The starting design is a nanobody against a nuclear transport factor 2 family protein from Bacteroidota. Its CDR2 and nearby framework lie along a target helix, while CDR3 reaches across to the neighboring strands and loops. Every structure and binding outcome here comes from computation, with nothing measured at the bench.

The target: MTTLKENVHTLNNLIISHDTLKAMELFYAHDVQMQENEDSPRQGKEACIEHEKMILDLFDLDYILIDQAINEAGNVVFSEWEMNFTNKETGKSSKRIQVSVQHWHEGLIESEKFYYNRSPKKM

The starting nanobody: QVQLVESGGGLVQAGGSLKVSCAASGRTFSSGFMAWFRQAPGKEREFVSGIHRSDRTFYADSVKGRFTISRDNTKNTVSLQMDSLKPEDTAVYYCAAINIDDLFDLTASEFDYWGQGTQVTVSS

The predicted pose of the binder on its target:
């Protein structure tokens, strides 16, 4: 029987190793809800994977895990990530710090919400 | 500097079609990434579709197969053909642009140039 800590360890390693598509395939529930800040939620594993494929087509993403807290009793995982986005065409990069809050059920992620500051450039 | 002007919005019944267009001025059109975003009441702007300067196209999963983005470099326009419209597609549609060198994400905050928006309303 795989514990929450063991699943999270496997998930972290996949993300750090640039295999976020496999991480989603293994750990997202079919009816997962993903939300970025207060944007409209993205519903369903297939939709989340297709969105990630689009992002990976345009950008290389590098992740560094800054800190993580696991509430085993509540099946909730808080992860602070540094993400580095590299534009594949230009080679230029930009960095973002974000927090992920995941609610797990029976070894799968039922929901994940990302919190981060957006840098408005149009002002 | 760069101006983007949307047109073509309106009211349409579910299952219908509508085309929105964006007229661009300035030099950045041919060297950039052009996109459509939409904003439903009470929601943040969300990416709908984009077109790269190489003519590669990108679609949010919710519109893939129903919407088609295209551009005409001779008219400096980008268009979004929207077929099989659903009430959930009701939103203000915004044309946006950015120089490709400055593009790092497909969130609204990454885009430098914006139009005023055109309302699309899909009735049931």
């Amino acid at each position: 029987m795989t514990t929450l800590k063991e699943n999270v360890h496997t998930l972290n390693n996949l993300i750090i190793s640039h295999d976020t598509l496999k991480a989603m395939e293994l750990f997202y529930a079919h009816d997962v809800q993903m939300q970025e800040n207060e944007d409209s939620p993205r519903q369903g594993k297939e939709a989340c994977i297709e969105h990630e494929k689009m992002i990976l087509d345009l950008f290389d993403l590098d992740y560094i895990l800054i800190d993580q807290a696991i509430n085993e009793a509540g099946n909730v995982v808080f992860s602070e990530w540094e993400m580095n986005f590299t534009n594949k065409e230009t080679g230029k990069s930009s960095k973002r710090i974000q927090v992920s809050v995941q609610h797990w059920h029976e070894g799968l992620i039922e929901s994940e919400k990302f919190y981060y500051n957006r840098s408005p450039k149009k002002m | 500097q760069v101006q983007l002007v949307e047109s073509g919005g309106g009211l349409v019944q579910a299952g219908g079609s509508l085309k929105v267009s964006c007229a661009a001025s300035g030099r950045t059109f041919s060297s950039g990434f052009m996109a459509w975003f939409r904003q439903a009441p009470g929601k943040e702007r969300e990416f709908v579709s984009g077109i790269h300067r190489s003519d590669r196209t990108f679609y949010a999963d919710s519109v893939k197969g129903r919407f088609t983005i295209s551009r005409d470099n001779t008219k400096n326009t980008v268009s979004l053909q929207m077929d099989s419209l659903k009430p959930e597609d009701t939103a203000v549609y915004y044309c946006a642009a950015i120089n490709i060198d400055d593009l790092f994400d497909l969130t609204a905050s990454e885009f430098d140039y914006w139009g005023q928006g055109t309302q699309v309303t899909v009735s049931s």

Numbering runs sequentially along each chain, without an antibody scheme. Each step alters the running best, initially this nanobody.

Would isoleucine in place of Phe33, plus threonine in place of Asp101, give a better binder? Phe33 in CDR1 grazes target Leu58, and Asp101 in CDR3 rests against target Lys92. No, a far worse one is predicted, with no reliable pose. Either swap could be responsible.

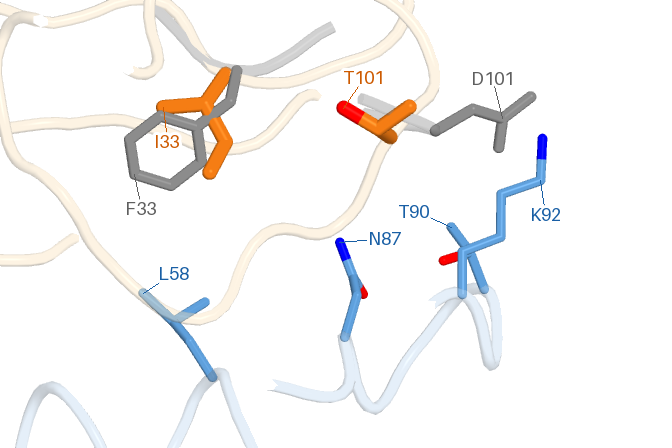
Isoleucine for Phe33 and threonine for Asp101, overlaid on the earlier pose near target Leu58 and Lys92, with old side chains gray, new ones orange and target residues blue. Throughout, dashed lines are the polar contacts of just the one model drawn; the text goes by what most predictions agree on, which may be fewer bonds.

Does lysine in place of Arg56, with tyrosine in place of Phe58, strengthen, weaken or preserve predicted binding? In CDR2, Arg56 forms a salt bridge with target Asp57, and Phe58 lies against the target helix at Met54, Asp57 and Leu58. It strengthens binding greatly, by the computed estimate, and the pair becomes the running best. Lysine keeps the bridge, while tyrosine keeps the packing and adds a hydrogen bond to target Asp57. That bond may help, though the swaps share the credit.

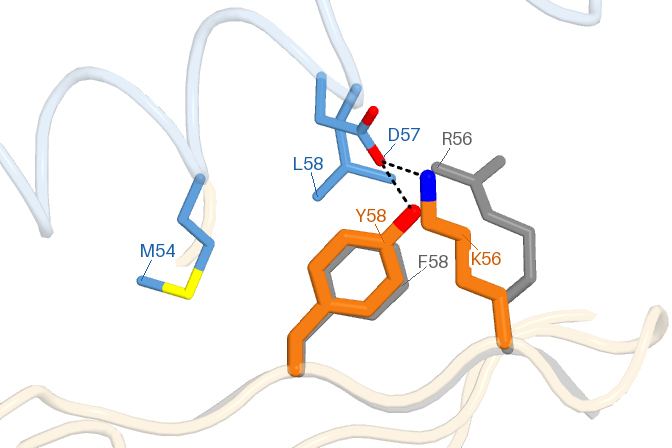
Lysine for Arg56 and tyrosine for Phe58, beside target Met54, Asp57 and Leu58.

Is weaker binding expected with methionine in place of Phe104? This CDR3 ring sits on target Phe85, Lys92, Ser93 and Ser94. Yes, weaker binding is predicted. Methionine reaches only Phe85 and Ser94, and the binder's Leu103 loses its backbone hydrogen bond to target Asn87. A flexible chain probably covers these strands less well than a flat ring.

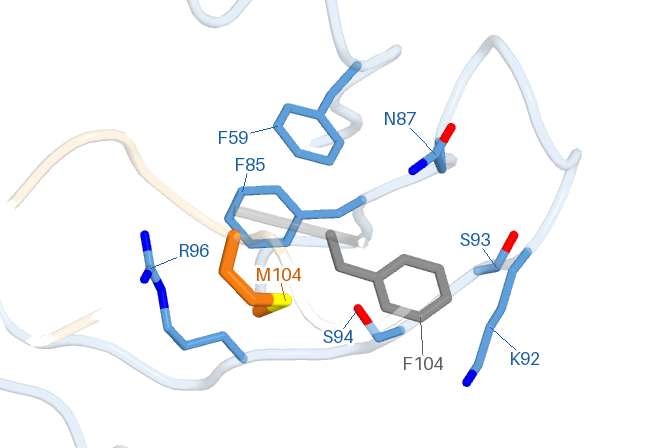
Methionine for Phe104, with target Phe85, Lys92, Ser93 and Ser94.

Would proline in place of Ile100 make a better binder? This CDR3 residue touches target Thr90 and makes a backbone hydrogen bond to target Asn87. No, the prediction is a worse binder. The bond survives, but the Thr90 contact goes, as does a backbone bond between the binder's Asp102 and target Lys121. Proline's rigidity may suit the loop poorly.

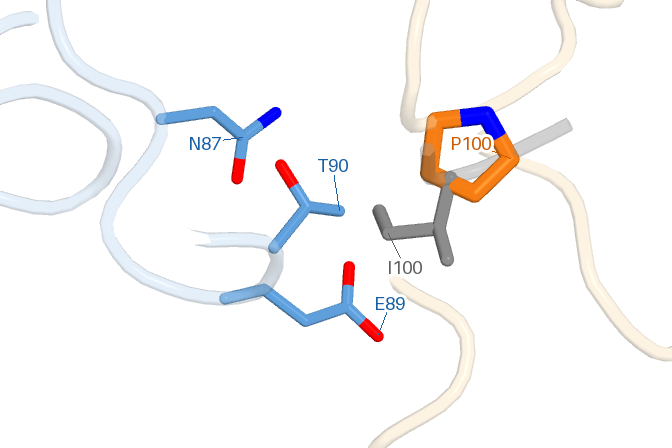
Proline for Ile100, near target Asn87 and Thr90.

What does histidine in place of Arg53 do to binding? The arginine, in CDR2, pairs with Glu89 on a target loop. The swap is predicted to preserve binding, and the running best stands. Histidine touches and hydrogen-bonds to the same glutamate, while the binder's Asp112 gains a salt bridge to target Lys122. A full positive charge seems dispensable here.

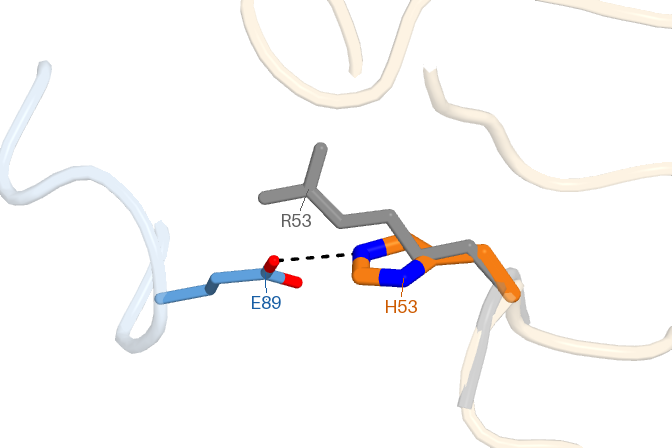
Histidine for Arg53, facing target Glu89.

Is a variant with aspartate in place of Phe104, the ring over target Phe85 and Lys92 through Ser94, expected to bind less well? Yes, weaker binding is expected. Aspartate trades that packing for a hydrogen bond to target Ser119, and the binder's Asp105 loses its salt bridge to target Arg96. A small, charged group appears to be a poor substitute for a broad nonpolar face.

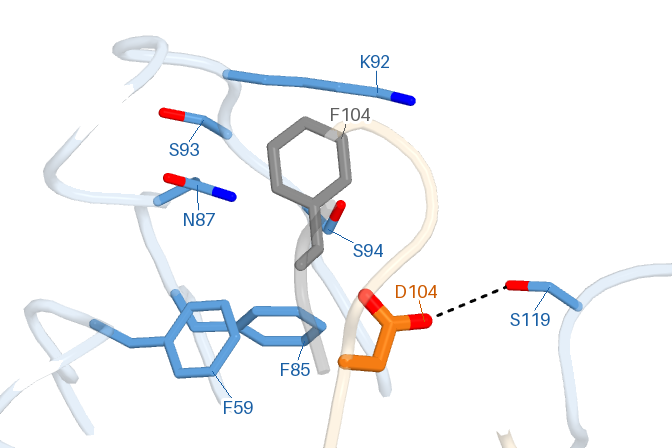
Aspartate for Phe104, with target Phe85, Lys92, Ser94 and Ser119.

Would glycine in place of Tyr58, together with arginine in place of Asp102, improve the binder? Tyr58 covers target Met54, Asp57 and Leu58, while Asp102 in CDR3 has a backbone bond to target Lys121. No, it is predicted to be far worse, and no dependable pose emerges. Removing the ring and bringing positive charge near target lysines are both plausible causes.

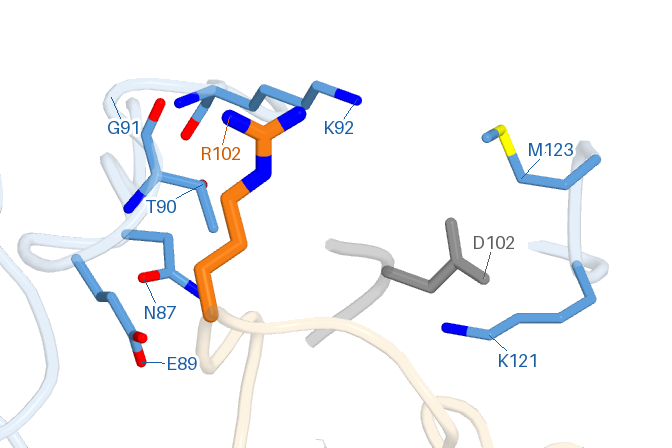
Arginine for Asp102, overlaid on the earlier pose near target Lys92 and Lys121.

Does tyrosine in place of Asp105 strengthen, weaken or preserve predicted binding? This CDR3 aspartate forms a salt bridge with target Arg96. The swap strengthens binding, as modelled, and joins the running best. Tyrosine lies against target Glu36, Ile55 and Phe85 and hydrogen-bonds to Glu36. In this setting, filling a partly nonpolar site seems to outweigh the lost bridge.

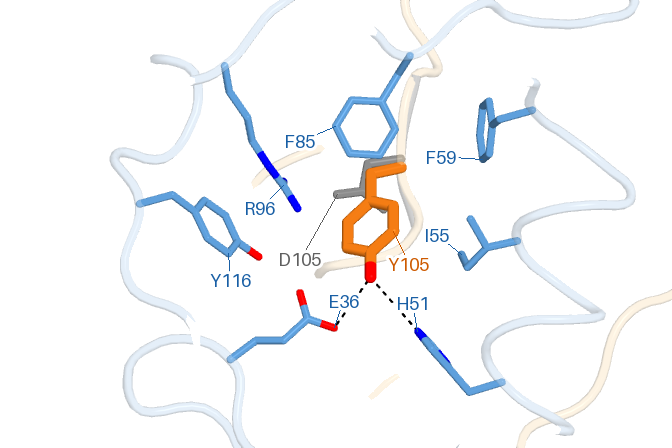
Tyrosine for Asp105, among target Glu36, Ile55, Phe85 and Arg96.

Is weaker binding expected from arginine in place of Phe104, which now rests on target Lys92, Ser93 and Ser94? Yes, much weaker binding is predicted. The pose shifts, and although arginine touches target Phe85 and hydrogen-bonds to Ser94, it sits close to the target's Arg96. Repulsion probably compounds the loss of the ring.

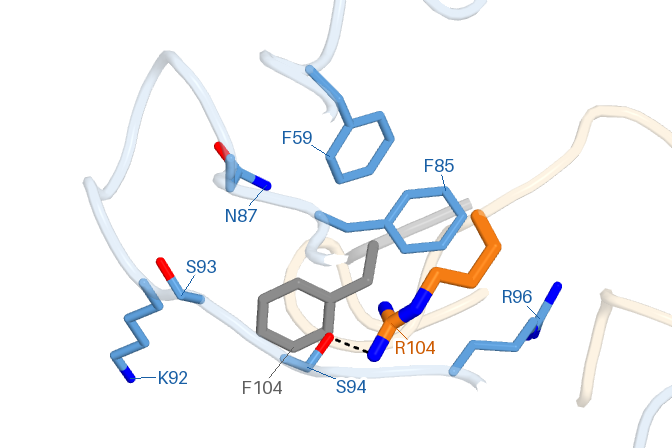
Arginine for Phe104, near target Phe85, Ser94 and Arg96.

Would leucine in place of Ser54, a CDR2 residue with no steady hold on the target, make a better binder? No, a worse one is predicted. Leucine finds no lasting contact either, and the contacts do not explain the decline.

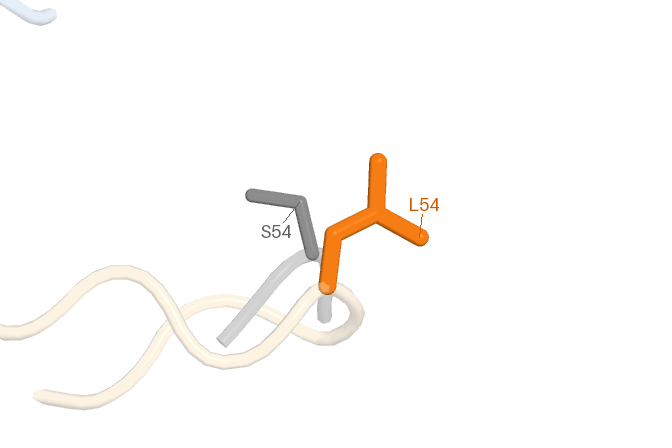
Leucine for Ser54, with no target residue close enough to draw.

How does binding respond to isoleucine in place of Thr107? This CDR3 threonine only brushes target Glu36, Asp39 and Tyr116. Binding strengthens, by the computed estimate, and the swap enters the running best. Isoleucine settles against Glu36 and Asp39, although a few contacts elsewhere come and go. The larger side chain probably fits more snugly, since even acidic residues offer carbon atoms to lean on.

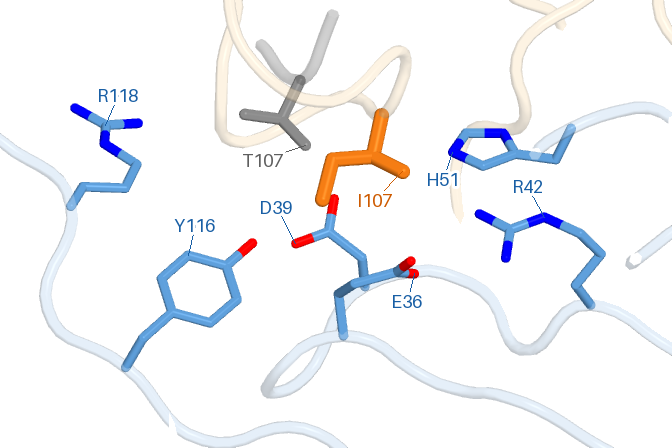
Isoleucine for Thr107, beside target Glu36, Asp39 and Tyr116.

Is a variant with phenylalanine in place of Tyr58 and asparagine in place of Asp112 expected to bind less well? Tyr58 lies on the target helix and hydrogen-bonds to its Asp57, while Asp112 in CDR3 has a salt bridge to target Lys121. Yes, much weaker binding is expected. Phenylalanine keeps target Met54 and Leu58 but loses Asp57, and asparagine scarcely reaches Lys121. Two polar links vanish together, so neither can be singled out.

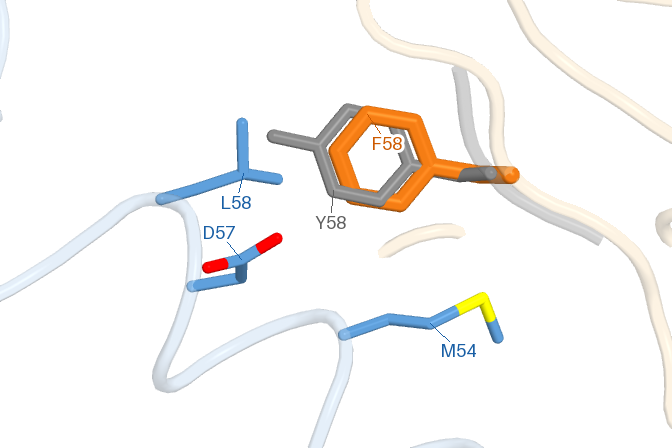
Phenylalanine for Tyr58, against target Met54, Asp57 and Leu58.

Would aspartate in place of Tyr105 give a better binder? The tyrosine now contacts target Glu36, Ile55, Phe85 and Tyr116 and hydrogen-bonds to Gln98. No, an equivalent binder is predicted, so tyrosine stays. Aspartate hydrogen-bonds to target His51 but sits near the like-charged Glu36. The contacts do not readily explain the tie; perhaps tyrosine matters less once the binder has Ile107.

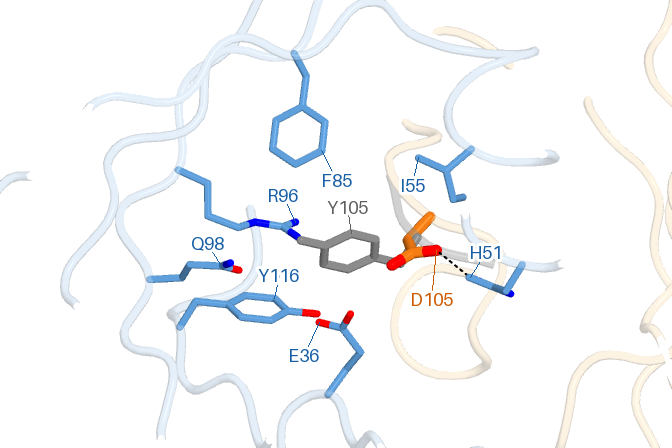
Aspartate for Tyr105, with target Glu36, His51, Ile55 and Phe85.

Does proline in place of Ala108 strengthen, weaken or preserve predicted binding? This CDR3 alanine makes a backbone hydrogen bond to target Asp39. The swap weakens binding, as modelled. The bond disappears and only a glancing contact remains, probably because proline has no backbone amide hydrogen to donate.

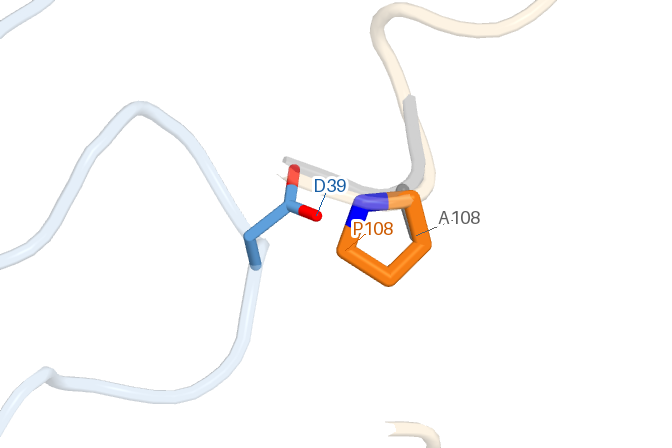
Proline for Ala108, next to target Asp39.

Is weaker binding expected from asparagine in place of Tyr58, the ring that spans target Met54, Asp57 and Leu58 and hydrogen-bonds to Asp57? Yes, far weaker binding is predicted, with no trustworthy pose. Asparagine can form hydrogen bonds too, so this lone swap suggests that the ring's reach and packing matter.

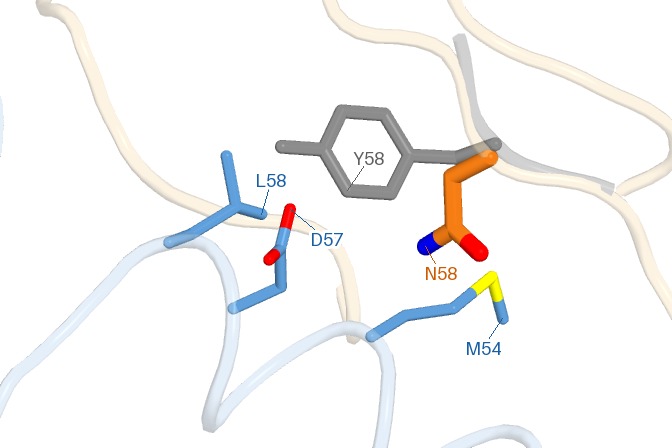
Asparagine for Tyr58, overlaid on the earlier pose by target Met54, Asp57 and Leu58.

The best design overall carries Lys56, Tyr58, Tyr105 and Ile107. It has a confidently modelled interface and is predicted to bind far better than the start.

Its sequence: QVQLVESGGGLVQAGGSLKVSCAASGRTFSSGFMAWFRQAPGKEREFVSGIHRSDKTYYADSVKGRFTISRDNTKNTVSLQMDSLKPEDTAVYYCAAINIDDLFYLIASEFDYWGQGTQVTVSS

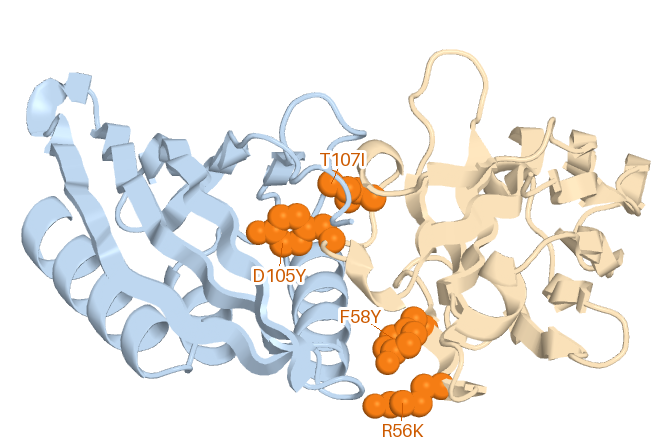
The final complex, with the target pale blue, the binder pale orange and the changed side chains as orange spheres.

The predictions favor a binder with two aromatic anchors: tyrosine at 58 on the target helix around Met54, Asp57 and Leu58, and phenylalanine at 104 over the target strands near Phe85 and Ser94. Isoleucine at binder position 107 suits target Glu36 and Asp39. Tyrosine at 105 helps in one setting, though aspartate matches it alongside Ile107. Around these, the favored design keeps Lys56 opposite target Asp57 and Asp112 opposite target Lys121, though neither is tested alone, and either arginine or histidine at 53 serves for target Glu89.

On the binder, the predictions discourage a small side chain at 58, proline at 100 or 108, leucine at 54, and giving up the ring at 104, above all for a positive charge beside the target's Arg96.